Client: The target is a DUF3085 domain-containing protein from Pseudomonas: MKLEAENSPVVVGVNQAQIIKTLKKLKSYGPSSFACITDDEGNYVQVAGGRFTCFIERYDAKSKKLFRGYHSNSSTNFEDGSLLSFGAGRVPLKKDEWFNIDDVIEVFSLFNQNQSLPATVYWREINILSQSDG

The starting binder is a nanobody: QVQLVESGGGMVQPGGSLRLSCAASGFPFDWYAMSWVRRAPGKGPEWVSTITASGGSTYYADSVKGRFTISRDNAKNTLYLQMNSLKPEDTALYYCARSHFLSLSHPFFDHWGQGTQVTVSS

Predicted complex (target, then binder):
């Protein structure tokens, strides 16, 4: 398992305390606004944003599919299409795609333990691997 | 619709330089991180470089660090790649790509241009 974050050294063999420390530092406008945890098979979970306004994505290496996380307990009352700005850019999100960082810490922790992700988080496939020459 | 049009490719001797450009349209360019990806003959795509939406951070594959410089001009909706000290192994079709979400290990792209050919040979 490795943990990567904006403007931070890569951590190999990451533990729970390092996950919590890294994720609680996230702020939408930086200097650290996104993080990613990756297993040895190339599956990963990534987060972008800040403490109360972040989103998560999951990649499945076998199927080569990317998914956006959503849940019924959204951290905000934003309408569909509200923008999240973070260090890599801006993303319009659906109202059910906003998380707080404590929910994300649980997702990262379970992923690091190679355990089932929380049943309260659902995954919507994102068509971002289009290879068409447009 | 999203359009990415690369230009500036050509033939150059080893040690030479080229500057690639990518004209972007059909989307808010300053919302997206942008990348260069290349395809050498008979090989799959290889990530080359990424720049954040504001241009504040840049990232490079180890094979090009110190030789290539990615930049962008958000007022002109244009992405650039300055390629110096070119080597025969840099020969490839170079694509401008719109990054979905920056990952330091696994950059993903949702749109690609047609590519511009770079050929490095004596």
């Amino acid at each position: 398992m490795k943990l990567e974050a904006e403007n931070s050294p890569v951590v190999v063999g990451v533990n729970q305390a390092q996950i919590i420390k890294t994720l609680k530092k996230l702020k939408s406008y930086g200097p650290s606004s996104f993080a990613c945890i990756t297993d040895d098979e190339g599956n990963y979970v990534q987060v972008a944003g800040g403490r109360f306004t972040c989103f998560i994505e999951r990649y499945d290496a076998k199927s080569k599919k990317l998914f956006r996380g959503y849940h019924s307990n959204s951290s905000t009352n934003f309408e569909d299409g509200s923008l999240l700005s973070f260090g890599a850019g801006r993303v319009p999100l659906k109202k059910d795609e906003w998380f707080n960082i404590d929910d994300v810490i649980e997702v990262f922790s379970l992923f690091n333990q190679n355990q089932s992700l929380p049943a309260t988080v659902y995954w919507r496939e994102i068509n971002i691997l289009s290879q068409s020459d447009g | 619709q999203v359009q990415l049009v690369e230009s500036g490719g050509g033939m150059v001797q080893p040690g030479g330089s080229l500057r690639l450009s990518c004209a972007a349209s059909g989307f808010p360019f300053d919302w997206y991180a942008m990348s260069w990806v290349r395809r050498a003959p008979g090989k799959g795509p290889e990530w080359v470089s990424t720049i954040t939406a504001s241009g504040g951070s840049t990232y490079y594959a180890d094979s090009v660090k110190g030789r290539f410089t990615i930049s962008r001009d958000n007022a002109k909706n244009t992405l650039y790649l300055q390629m110096n000290s070119l080597k025969p192994e840099d020969t490839a079709l170079y694509y401008c790509a719109r990054s979905h979400f920056l990952s330091l290990s696994h950059p993903f792209f949702d749109h690609w241009g047609q590519g511009t050919q770079v050929t490095v040979s004596s």

Where do they meet?

Consultant: The site spans several target strands and their adjoining loops. The nanobody's CDR1 and CDR2 loops meet the stretch around target A88 and R90. CDR3 covers a hydrophobic patch including target F34, F55 and F86, and reaches E4, E57 and I128. Numbering is sequential along each chain and follows no antibody scheme. All structures and binding effects here are computed estimates that only experiments could confirm.

Client: What does F108D in the binder's CDR3 do?

Consultant: By the model, this mutant is about as likely to bind as the start. Phenylalanine lies against target Y44, Y59 and I128, whereas aspartate meets L66, and binder L104 loses contact with target E4. The aromatic ring appears dispensable. The start remains the parent sequence, the best design so far, on which each mutation is made.

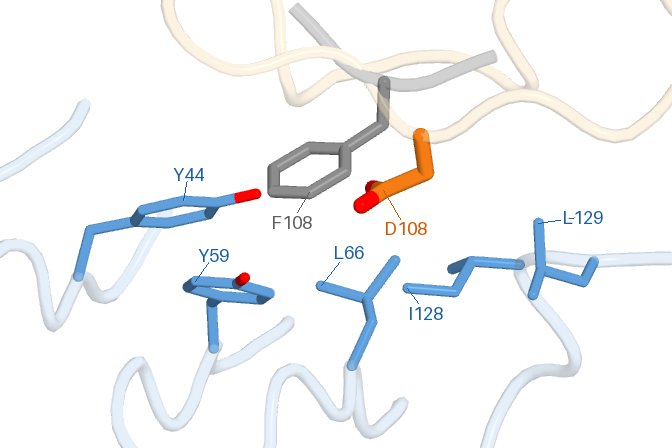
F108D with target Y44, Y59, L66, I128 and L129; close-ups show the old side chain in gray, the new in orange and target residues in blue. The close-ups each come from a single predicted structure, whose polar contacts are dashed; some don't hold up in repeat predictions, and the text doesn't count them.

Client: And S105G, in the same loop?

Consultant: The predicted chance of binding is essentially unchanged, so the parent sequence stays. Glycine gives up serine's hydrogen bond to target E4 and makes no lasting contact. Binder P107 gains target Q131, while binder L102 loses target F34. That hydrogen bond seems to matter little alone.

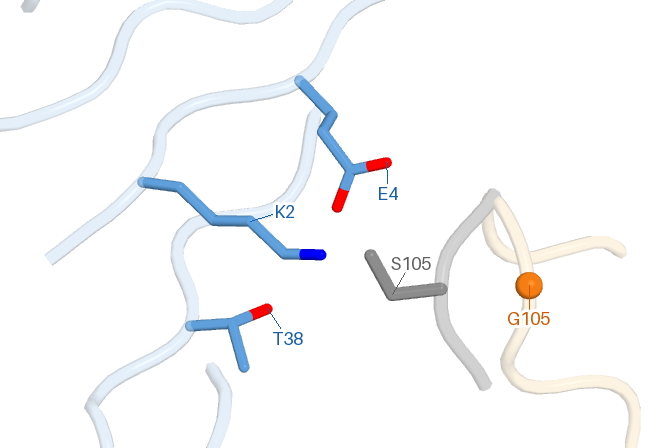
S105G with target K2, E4 and T38.

Client: How about A53M in CDR2?

Consultant: That mutant is less likely to bind, by the model. Alanine's backbone hydrogen-bonds to the backbone of target A88. With methionine, there is no reliable placement from which to read contacts. A close backbone approach may leave too little room for a long side chain.

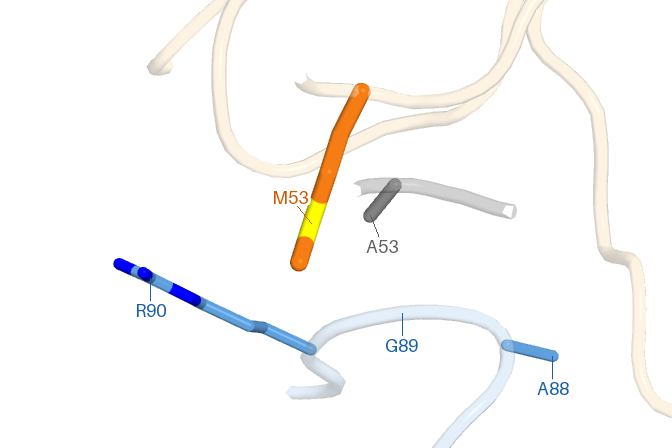
A53M with target A88, G89 and R90.

Client: What happens with D110L in CDR3?

Consultant: The model finds binding about equally likely, and the mutation is not kept. Aspartate has no consistent target partner, and leucine only grazes target N127 and L129. Binder H100 also settles against target E57. The added hydrophobic surface probably finds little to bury itself against.

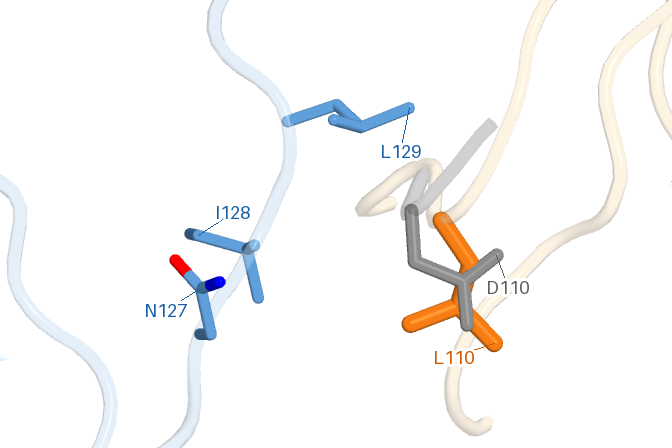
D110L with target N127, I128 and L129.

Client: And D110G?

Consultant: Again the predicted likelihood holds level, leaving the parent sequence as it is. Glycine forms a main-chain hydrogen bond with the backbone of target I128, which aspartate lacks, but binder F108 loses target Y44. The gain and loss may offset each other.

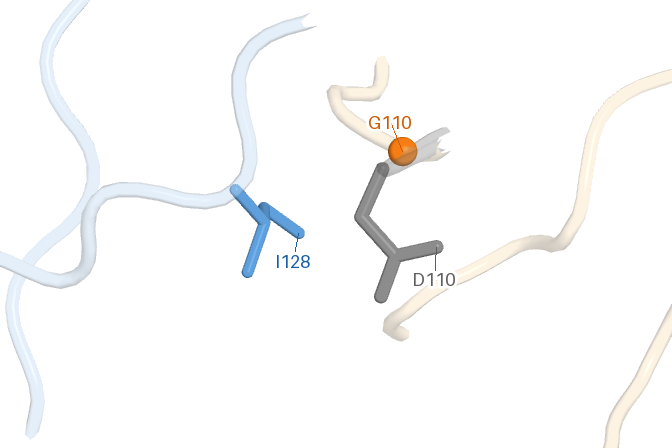
D110G with target I128.

Client: What about H100V, also in CDR3?

Consultant: Binding becomes less likely in the model. Histidine hydrogen-bonds to target E57 and rests against I126 and I128, while the valine mutant cannot be placed with confidence. Valine's short, nonpolar side chain cannot supply that bond, which plausibly contributes.

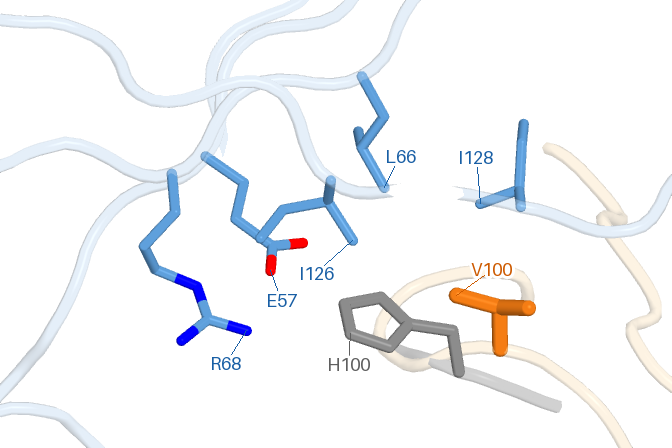
H100V with target E57, L66, R68, I126 and I128.

Client: How does H100E fare?

Consultant: It too is predicted less likely to bind, and its position on the target is uncertain. Glutamate would replace histidine's ring with a negative charge near target E57, so repulsion is a reasonable inference. H100 stays.

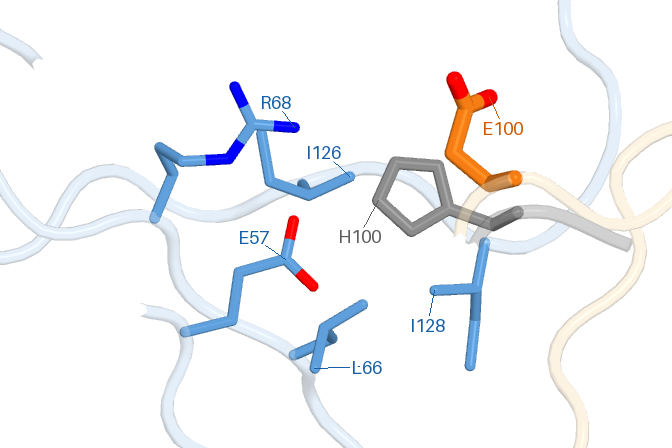
H100E with target E57, L66, R68, I126 and I128.

Client: What does W31E do in CDR1?

Consultant: The model rates it less likely to bind. Tryptophan lies against target L83 and R90, and its backbone hydrogen-bonds to that of R90. No dependable arrangement emerges for the mutant. Although glutamate could in principle pair with arginine, the broad ring seems better suited to covering leucine and arginine's long side chain.

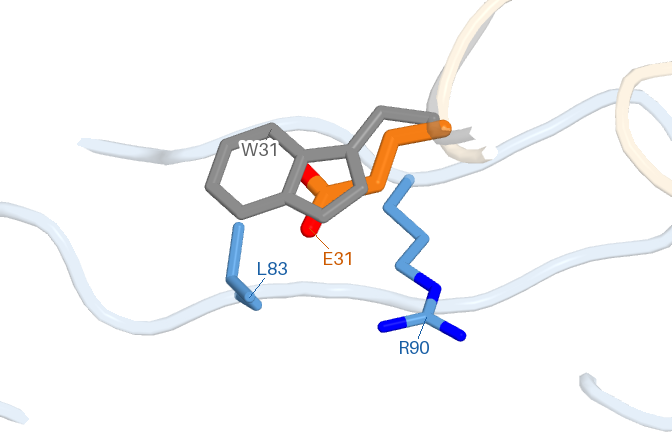
W31E laid onto the parent sequence's pose, with target L83 and R90.

Client: And T52N in CDR2?

Consultant: This mutant is more likely to bind, by the model, and becomes the parent sequence. Asparagine keeps threonine's contact with target A88 and adds a hydrogen bond to the backbone of G87. Its amide reaches farther than threonine's hydroxyl, which probably suits this loop. Binder H106 also gains a hydrogen bond to target T38, so the benefit may extend beyond CDR2.

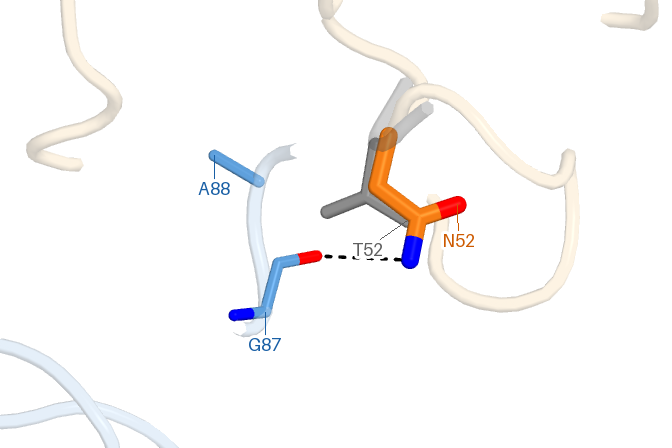
T52N with target G87 and A88.

Client: With N52 in place, what about F108L in CDR3?

Consultant: Predicted binding becomes more likely, so the parent sequence now carries T52N+F108L. Phenylalanine here contacts target Y44, Y59, L66 and I128. Leucine keeps L66 and I128, leaves the tyrosines and adds S130. Binder S103 and the backbone of L104 also gain hydrogen bonds to target E4. A smaller side chain may let the loop settle more favorably.

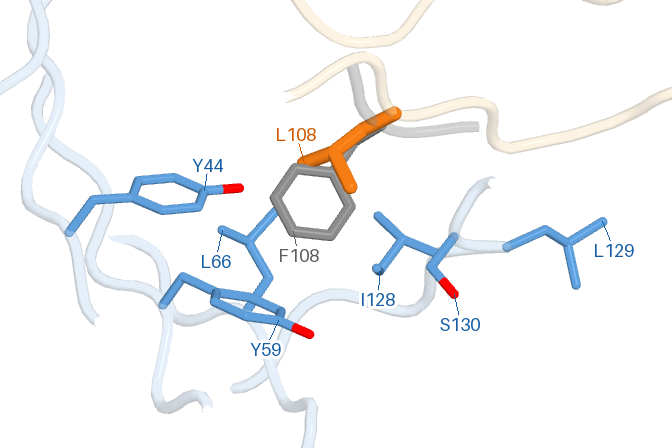
F108L with target Y44, Y59, L66, I128, L129 and S130.

Client: What comes of H100Y?

Consultant: By the model, it is far less likely to bind. In the parent sequence, histidine hydrogen-bonds to target E57 and sits against E57 and L66. Tyrosine keeps these, adds a hydrogen bond to R68 and reaches I126 and I128, so the local contacts do not explain the drop. Binder S103 and L104 lose their bonds to target E4, suggesting that the larger ring shifts the loop. More contacts at one position need not make a better interface.

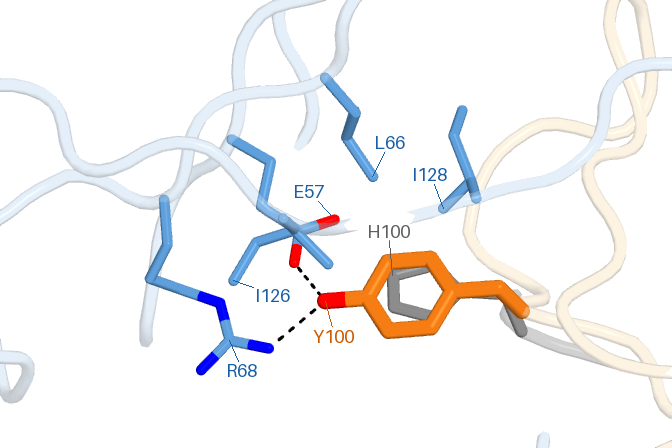
H100Y with target E57, L66, R68, I126 and I128.

Client: And Y32V in CDR1?

Consultant: The mutant comes out less likely to bind in the prediction. Both residues only brush target A88, though binder L104 loses its backbone bond to target E4. Direct contacts offer little explanation, but tyrosine may help support the binder's own loops.

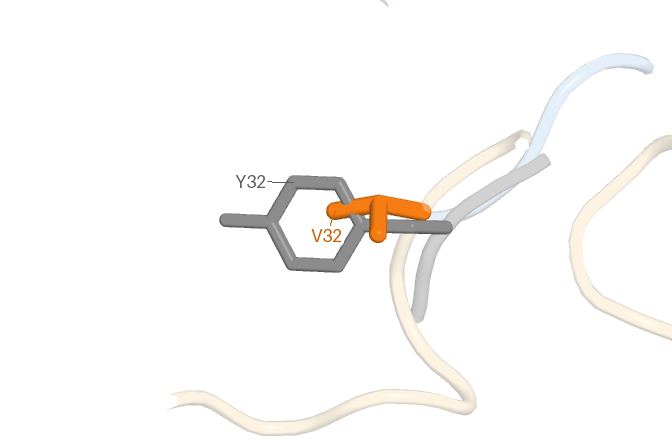
Y32V, with no target residue close enough to be drawn.

Client: How about S105D in CDR3?

Consultant: The modelled likelihood hardly moves, and serine stays. Aspartate trades the hydrogen bond to target E4 for a salt bridge with K2, but sits near E4's like charge, so attraction and repulsion may cancel. Binder L108 gains target Y59, H106 loses its packing against target T38, and binder S103 and L104 lose their E4 bonds. Losing those bonds therefore does not always bring a penalty.

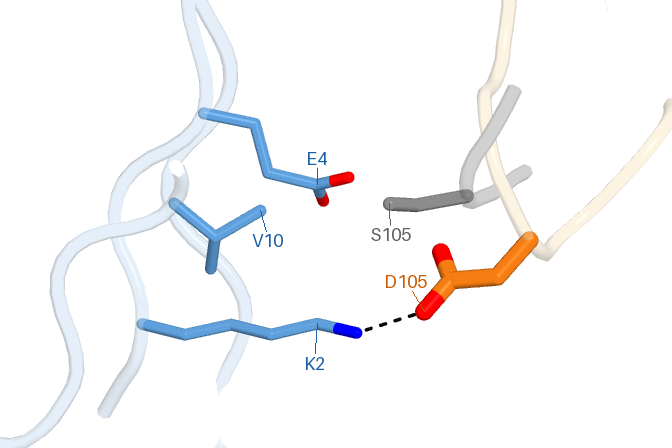
S105D with target K2, E4 and V10.

Client: What does D110E do?

Consultant: It makes binding less likely, according to the model. Aspartate now skims target N127 and L129, and glutamate skims only L129. Binder L108 gains target Y59, while S103 and L104 lose their bonds to target E4. Those shifts also accompany S105D, so the cost of this conservative mutation remains unexplained.

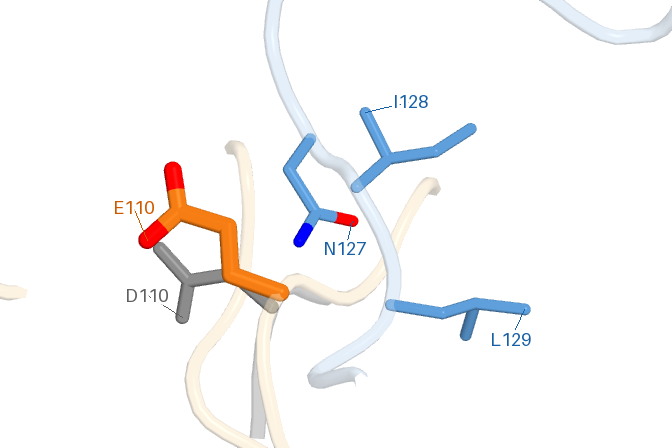
D110E with target N127, I128 and L129.

Client: And L108T?

Consultant: The model finds this mutant more likely to bind, and it becomes the parent sequence. Leucine rests against target L66, I128 and S130, whereas threonine only lightly meets Y44 and I128. Meanwhile, the backbone of binder S105 gains a hydrogen bond to target E4. Less bulk may help the rest of CDR3 fit, though size cannot be everything, since aspartate brings no gain in the starting sequence.

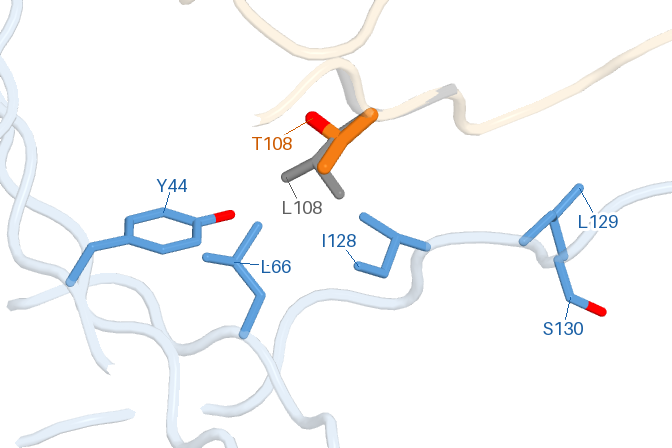
L108T with target Y44, L66, I128, L129 and S130.

Client: Which design is best overall?

Consultant: The one carrying T52N+F108T. By the model, it is far more likely to bind than the start, with moderate confidence in its predicted interface. Its sequence is: QVQLVESGGGMVQPGGSLRLSCAASGFPFDWYAMSWVRRAPGKGPEWVSTINASGGSTYYADSVKGRFTISRDNAKNTLYLQMNSLKPEDTALYYCARSHFLSLSHPTFDHWGQGTQVTVSS

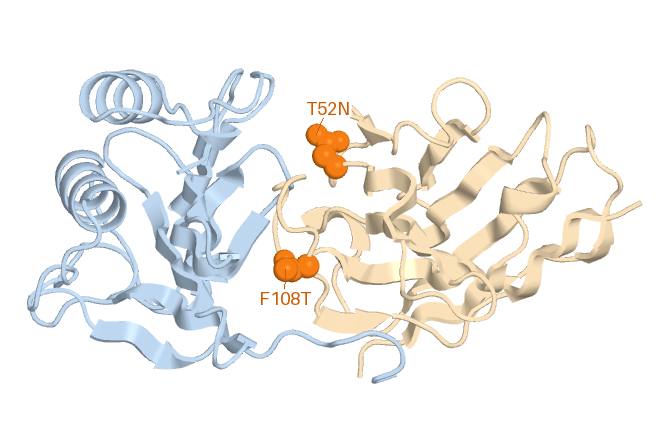
The final complex, with the target in pale blue, the binder in pale orange and the side chains changed by T52N+F108T as orange spheres.

Client: What does this target want from a binder?

Consultant: Along target G87 to R90, the predictions favor a broad aromatic at binder position 31, asparagine's amide at 52 and a small residue at 53, with backbone hydrogen bonds from W31, A33 and A53. In CDR3, they favor histidine at 100, facing target E57, and threonine over leucine or phenylalanine at 108. Binder F101 and L102 cover the hydrophobic patch, and H106 meets target T38 and Y44, though no mutant tests those positions. Binder residues 103 to 105 offer hydrogen bonds to target E4, with some freedom of side chain at 105.

The predictions argue against methionine at 53, valine at 32, glutamate at 31 or 110, and valine, glutamate or especially tyrosine at 100.